Designing a minibinder against a PqqD family protein

The target, an HPr-rel-A system PqqD family protein from Thiodictyon: MLSSASNRPPLYEVCPADKLVWAHWEADSSLYHRGTGETHLLSPLPTEIVRTLERGPLTLTELAAVLAGVCETPDSADWQDKLGRILGDLMALEIVDRRDDED

The starting minibinder, 89 residues long: GFNFFDEILAATLRKDGDKYWLEVTIEDEDPDEDDVDEIIDAALEAFRKAVEKFHGLDFSKLKKKGTKLFFEAYEEDGRVTYRVELLID

Computed backbone of the complex, before any changes:
Amino acid sequence: MLSSASNRPPLYEVCPADKLVWAHWEADSSLYHRGTGETHLLSPLPTEIVRTLERGPLTLTELAAVLAGVCETPDSADWQDKLGRILGDLMALEIVDRRDDED
Amino acid sequence: GFNFFDEILAATLRKDGDKYWLEVTIEDEDPDEDDVDEIIDAALEAFRKAVEKFHGLDFSKLKKKGTKLFFEAYEEDGRVTYRVELLID
């Protein structure tokens, strides 16, 4: 079928897997980005976001619903705003990309 | 562990020329100063391990600048970002 969803919500996805090198510690995770040469320490929620997206691209709404269950918190507007801000940070670090025109 | 109220949102080691910066962002509008100090020290310690693993650097040479390290805090809609300059010998 034709792409009739011209206003489809954007999909968020992890950058190519060969760019990221993980090291997991007891309480947190460290992430080396080969493309930027930067090393990141991710707290649990950003870590869960990236690991969830490693399973496949999701919209903000889909991601928020999944993580609300995991984190046992209401899937509220405040929750989605919080995740949107974290996604923005991860995009600025080039860990996550947003696809606006792809399914 | 995993904690909604005291989560460090992200921490990053950045290189800018010969300077290194540790940035720590916390999702907490008004964090306790003692908690912030602990979070920054924990992040720095985690970066010691990561730097050795990923870059092969002798982390014993990575130190906070001076005896009174400058902390910059940027408060923005329930988030606070702290920036700590680091020195490498």
């Amino acid at each position: 079928m034709l792409s009739s969803a011209s206003n489809r919500p954007p999909l968020y996805e992890v950058c190519p897997a060969d760019k990221l090198v993980w090291a997991h510690w007891e309480a947190d995770s460290s992430l080396y980005h080969r493309g930027t040469g930067e090393t990141h320490l991710l707290s649990p929620l950003p870590t869960e976001i990236v690991r969830t997206l490693e399973r496949g691209p999701l919209t903000l709404t889909e991601l928020a619903a999944v993580l609300a269950g995991v984190c046992e918190t209401p899937d509220s507007a405040d929750w989605q705003d919080k995740l949107g801000r974290i996604l923005g940070d991860l995009m600025a670090l080039e860990i996550v990309d947003r696809r606006d025109d792809e399914d | 562990g995993f904690n909604f109220f005291d989560e460090i949102l992200a921490a990053t080691l950045r290189k800018d020329g010969d300077k290194y910066w540790l940035e720590v962002t916390i999702e907490d509008e008004d964090p306790d100063e003692d908690d912030v100090d602990e979070i920054i020290d924990a992040a720095l310690e985690a970066f010691r391990k990561a730097v050795e693993k990923f870059h092969g650097l002798d982390f014993s040479k990575l130190k906070k600048k001076g005896t009174k390290l400058f902390f910059e805090a940027y408060e923005e809609d329930g988030r606070v970002t702290y920036r700590v300059e680091l020195l490498i010998d």

The binder's first strand pairs, backbone to backbone, with the target strand running from Glu38 to Leu42. Its first helix lies against the target's sheet, near Val21, Ala23 and Tyr32, while its fifth strand and a loop face a target helix bearing Arg85 and Asp89. All structures and outcomes here are computed predictions, and none has been measured. Each round edits the template, meaning the best design so far, and is compared with it.

1. With Glu27→Pro + His55→Thr + Asp77→Asn, the modelled interface deteriorates. In the template, loop residue Glu27 forms a salt bridge with target Arg85, which loop residue Asp77 only grazes. His55, on the first helix, rests against target Tyr32 and hydrogen-bonds to target Thr39. The variant cannot be placed reliably, and no single edit can be blamed.

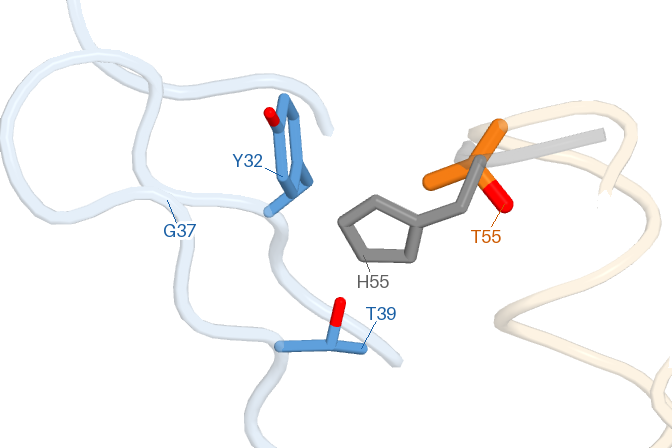
His55→Thr near target Tyr32, Gly37 and Thr39, with the old side chain gray, the new one orange and target residues blue. Only one of the repeated predictions is pictured each time, with dashes for its possible hydrogen bonds; only those that persist from model to model count as bonds in the text.

2. Computed binding goes down with Ala11→Phe + Phe54→Lys. Ala11, in the pairing strand, sits against target Leu41, while Phe54, on the first helix, covers target Val21, Ala23, Ser30, Tyr32 and Thr39. Crowding at the first position or lost packing at the second could be responsible, but the new pose is too uncertain to tell.

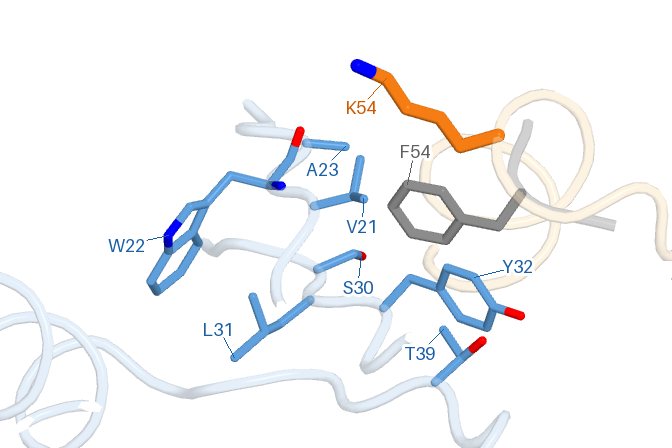
Phe54→Lys laid onto the template's pose, near target Val21, Ala23, Tyr32 and Thr39.

3. Asp77→Asn alone leaves computed binding about level. The edit removes a charge from a loop that only brushes target Arg85, which may be why it matters little here. The variant's placement is uncertain, and the template stays.

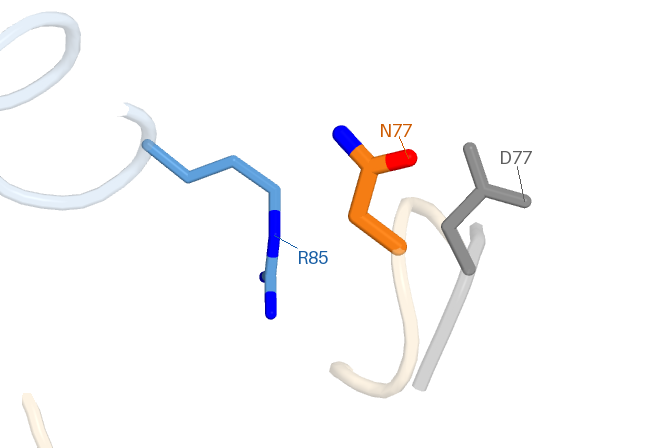
Asp77→Asn laid onto the template's pose, beside target Arg85.

4. His55→Lys makes the modelled interface deteriorate. Histidine offers both a flat ring for target Tyr32 and a hydrogen bond to target Thr39. A flexible, charged lysine probably cannot fill both roles, though no dependable pose emerges to show this.

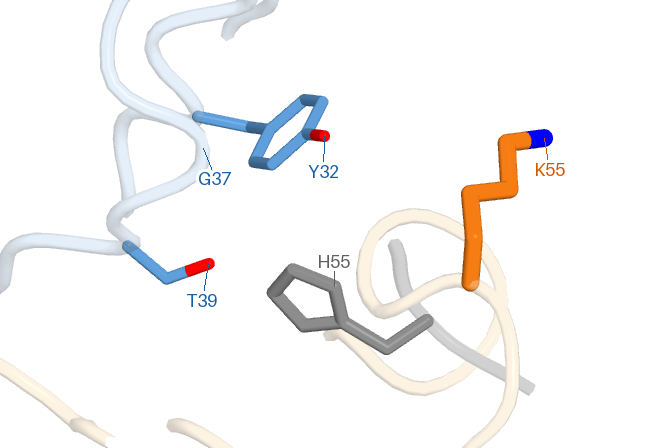
His55→Lys near target Tyr32, Gly37 and Thr39.

5. After Arg79→Tyr, computed binding goes down. Arg79, on the fifth strand, forms a salt bridge with target Asp89 despite lying near the like charge of target Arg85. Tyrosine's position is unresolved, but the result suggests that the bridge is worth more than the repulsion costs.

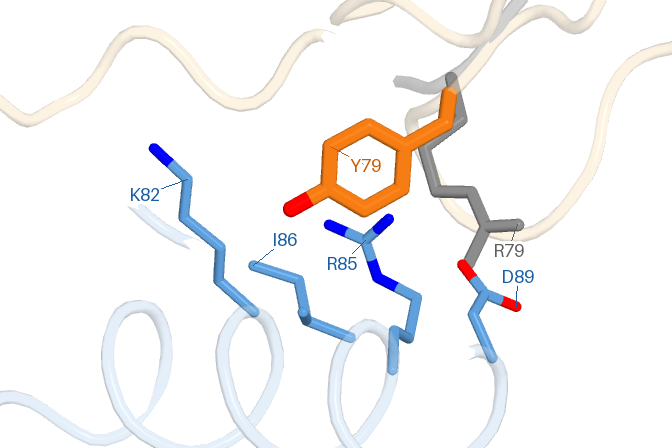
Arg79→Tyr laid onto the template's pose, near target Arg85, Ile86 and Asp89.

6. Glu27→His + His55→Phe + Arg79→Met sends computed binding down. The edits remove the side chains that bridge to target Arg85 and Asp89, and phenylalanine keeps a ring at position 55 but cannot hydrogen-bond to target Thr39. Any of these losses might matter, and the model settles on no clear arrangement.

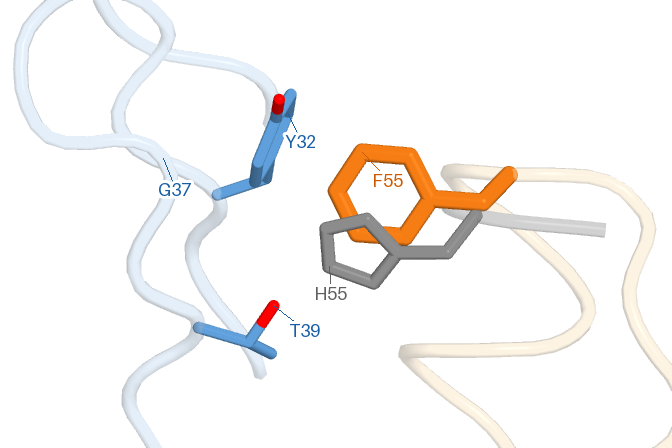
His55→Phe laid onto the template's pose, near target Tyr32, Gly37 and Thr39.

7. The modelled interface holds roughly steady under Leu9→Ile + Ala50→Gly + Phe54→Arg. In the pairing strand, Ile9 contacts target Asp89 where leucine met target Ile86. On the helix, position 50 remains peripheral, and Arg54 keeps only target Val21 and Ala23 from the ring's contacts. Binder Val51 picks up target Thr39, perhaps compensating, while binder Lys53 leaves target Ala23. The template is unchanged.

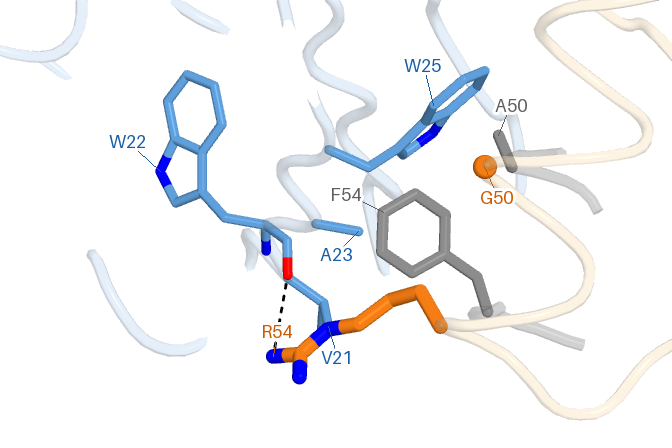
Phe54→Arg + Ala50→Gly, with the old binder laid onto the new pose, near target Val21, Trp22, Ala23 and Trp25.

8. With Phe54→Met alone, the modelled interface deteriorates and the pose becomes uncertain. Methionine is hydrophobic but narrower than the ring that spans the target from Val21 to Thr39. Since the arginine combination was tolerated, a ring seems helpful without being indispensable.

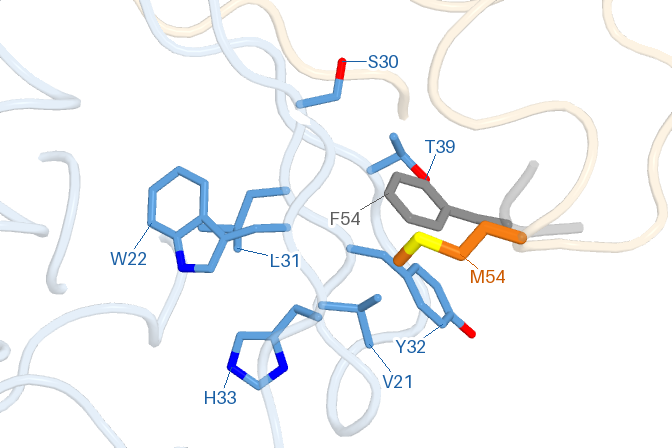
Phe54→Met laid onto the template's pose, near target Val21, Ser30, Tyr32 and Thr39.

9. Computed binding falls with Phe4→Leu + Thr12→Val + Ala43→Asp. Loop residue Phe4 has no lasting target contact. Thr12, in the pairing strand, lies against target Glu38 and His40 and hydrogen-bonds to the latter, which valine's side chain cannot do. Asp43 introduces a charge where the helix skims hydrophobic target Leu41. Either could hurt, but there is no trustworthy pose to consult.

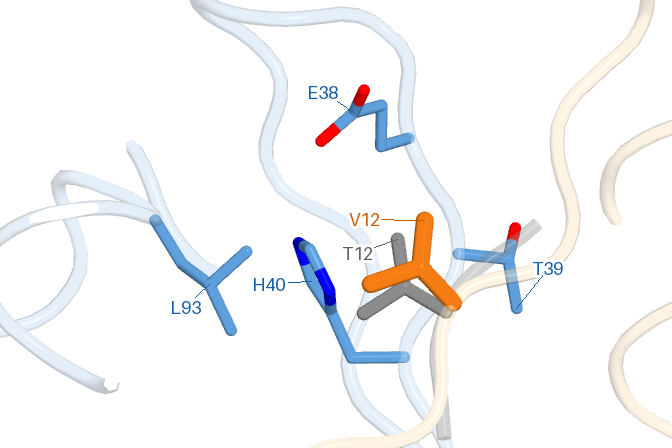
Thr12→Val near target Glu38, Thr39, His40 and Leu93.

10. Phe47→Met improves the modelled interface. This helix position keeps its packing on target Thr39 and Leu41 and gives up target His40. Elsewhere, binder Leu9 gains a backbone hydrogen bond with target Ser43 and binder Phe54 reaches target Leu31, though binder Ala46 slips off target Leu41. The more flexible side chain may let the paired strands settle together. This becomes the template.

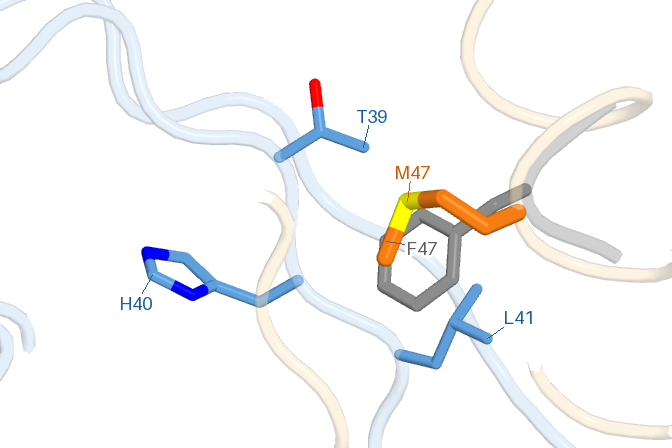
Phe47→Met near target Thr39, His40 and Leu41.

11. Phe4→Arg makes little difference to computed binding. The loop phenylalanine only grazes target Ser43, and arginine finds no lasting partner, so the position seems to contribute little. The edit is not kept.

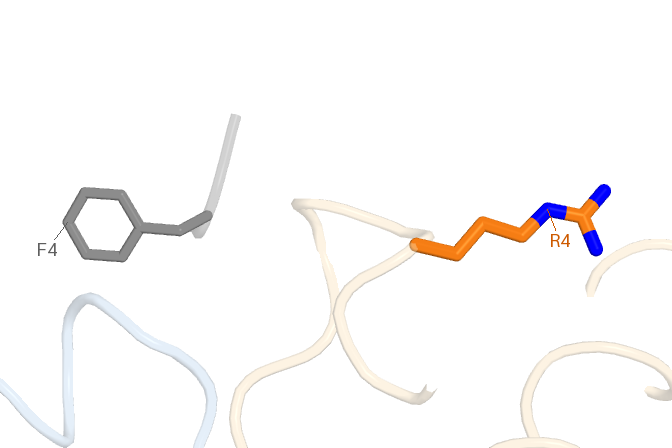
Phe4→Arg, with the old binder laid onto the new pose and no target residue close enough to draw.

12. With Ala10→Ile + Phe59→Leu, computed binding goes up sharply. Ala10, in the pairing strand, scarcely reaches target Leu41 and Leu42. The larger isoleucine nestles against target Leu42, Pro46 and Leu93, a hydrophobic patch suited to a branched, nonpolar side chain. Loop position 59 makes no steady target contact either way, so Ile10 is the likelier cause, though it is not tested alone. Both edits carry forward.

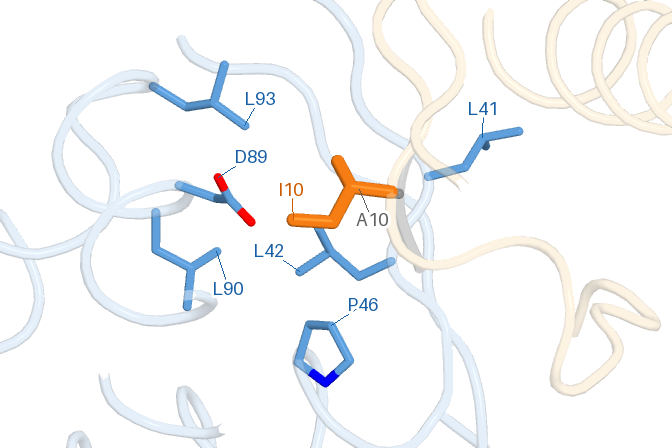
Ala10→Ile near target Leu42, Pro46, Leu90 and Leu93.

13. The modelled interface deteriorates under Phe2→Tyr + Leu13→Ile + Ala43→Gln. Loop position 2 loses its faint touch on target Asp28 and Ser30, strand position 13 keeps its backbone bond to target Thr39, and helix position 43 still skims target Leu41. Binder Ala11 stops packing on that leucine, while binder Met47 gains target His40. These small shifts do not clearly explain the decline.

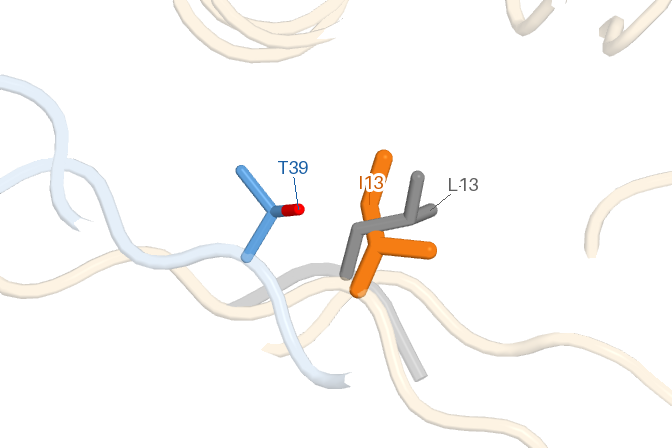
Leu13→Ile beside target Thr39.

14. Leu9→Gly + Arg14→Glu + Met47→Glu drives computed binding far down. Gly9 keeps the backbone bonds to target Ser43 but loses leucine's packing on target Pro46 and Ile86. At strand position 14, charge reversal ends the salt bridge with target Glu38. Glu47 hydrogen-bonds to the backbone of target Leu41 but gives up methionine's packing. Strand pairing apparently cannot make up for these combined side-chain losses.

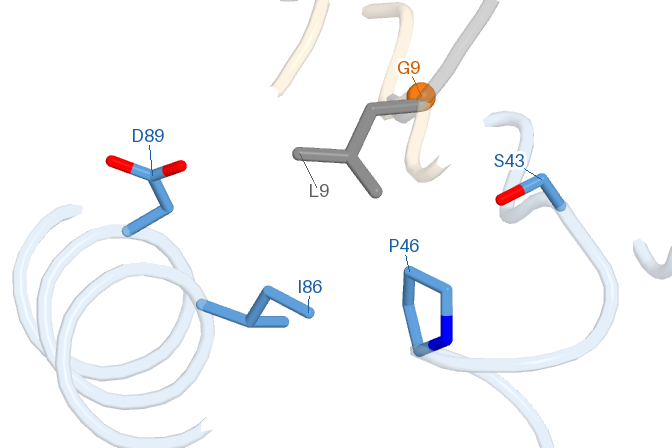
Leu9→Gly near target Ser43, Pro46, Ile86 and Asp89.

15. Computed binding barely moves with Ala46→Ser + Phe54→Gln + Thr67→Lys. Helix position 46 still brushes target Leu41, and loop position 67 stays out of contact. Gln54 covers less of the target than the ring but hydrogen-bonds to target Ser30 and the backbone of target Val21, so polar bonds may offset lost packing. The template stands.

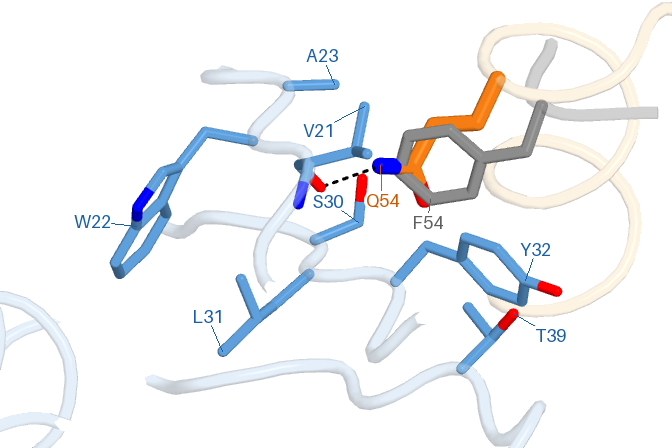
Phe54→Gln near target Val21, Ala23, Ser30 and Tyr32.

16. The modelled interface improves with Phe5→Ala + Leu13→Phe + Lys53→Tyr. Loop position 5 has no steady contact, and Phe13 preserves the backbone bond to target Thr39. On the helix, Tyr53 keeps lysine's contact with target Ala23 and adds target Trp25, a plausible gain from aromatic packing. Binder His55 regains its hydrogen bond to target Thr39, while some packing is lost nearby. Credit cannot be divided, and all three edits join the template.

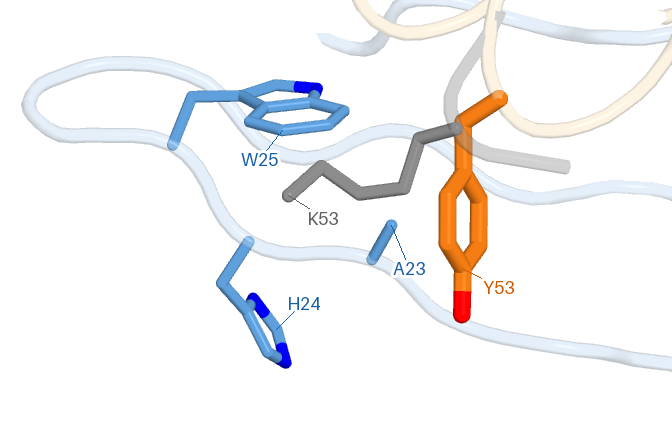
Lys53→Tyr near target Ala23, His24 and Trp25.

17. Ala46→Leu + Lys49→Pro + Arg79→Val leaves the modelled interface about as good as before. On the helix, Leu46 packs on target Leu41, which alanine only skimmed, and Pro49 retains contact with target Trp25. Val79 loses the salt bridge to target Asp89. Gains and losses may cancel, and the edits are set aside.

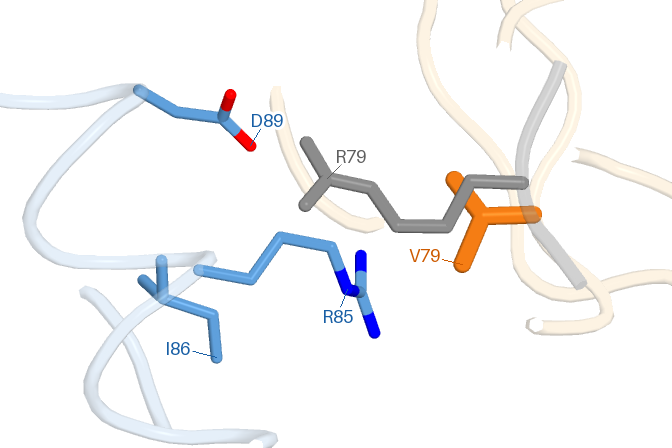
Arg79→Val near target Arg85, Ile86 and Asp89.

18. With Arg79→Val by itself, computed binding goes down. Valine packs on target Arg85 and removes the like-charge pairing, but cannot bridge to target Asp89. As with tyrosine, losing that bridge seems costly, which suggests that the accompanying edits compensated in the previous round.

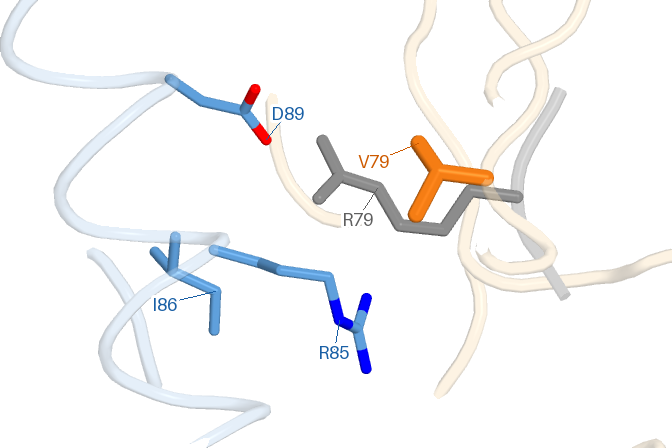
Arg79→Val as a single edit, near target Arg85, Ile86 and Asp89.

19. Computed binding goes up with Ala46→Ser + Asp77→Asn + Val80→Ile. By now Asp77 forms a salt bridge with target Arg85. Asparagine trades it for a hydrogen bond to target Asp89, while packing on target Arg85 and Gly88. A neutral amide may suit these mixed charges, although it did little alone on the starting design. Ser46 grazes target Asp28 and Leu41, and Ile80, on the fifth strand, has no steady contact. The three are kept together, with individual effects unresolved.

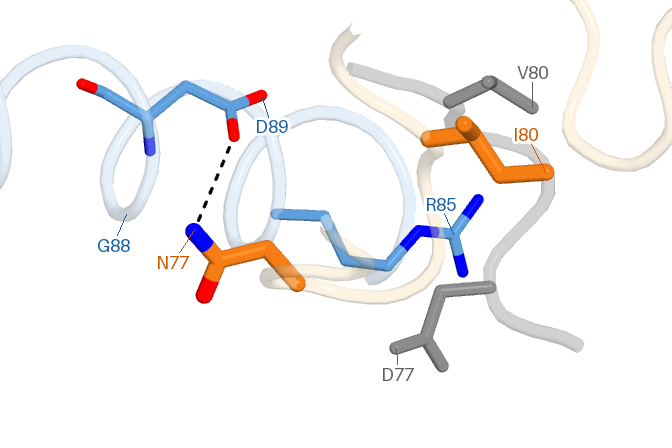
Asp77→Asn + Val80→Ile, with the old binder laid onto the new pose, near target Arg85, Gly88 and Asp89.

The best design overall combines the edits of rounds 10, 12, 16 and 19: GFNFADEILIATFRKDGDKYWLEVTIEDEDPDEDDVDEIIDAALESMRKAVEYFHGLDLSKLKKKGTKLFFEAYEENGRITYRVELLID

Its interface is confidently modelled, and its predicted binding is far better than that of the start.

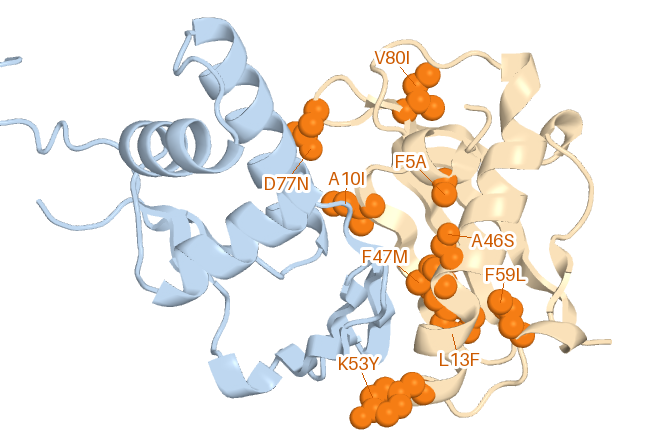
The final complex, with the target pale blue, the binder pale orange and side chains that differ from the start as orange spheres.

The predictions favor a binder strand that pairs with target Thr39, Leu41 and Ser43 and supports that pairing with side chains. Hydrophobic Leu9 and Ile10 cover target Leu42, Pro46, Ile86 and Leu93, Thr12 hydrogen-bonds to target His40, and Arg14 answers target Glu38.

On the helix, they favor flexible, nonpolar Met47 over target Leu41, and His55 as both ring and hydrogen-bonding partner for target Tyr32 and Thr39. Position 54 does well with phenylalanine, though glutamine and arginine are tolerated in combinations. Tyr53, near target Trp25, belongs to a favorable set of edits. Opposite the target's charged helix, the preferred design keeps positive Arg79 for target Asp89, with neutral Asn77 alongside.

The models argue against removing Arg79's charge without compensation, or placing lysine at 55 or methionine at 54 in the starting design. Above all, they disfavor stripping the hydrophobic side chains from positions 9 and 47 while turning position 14 acidic.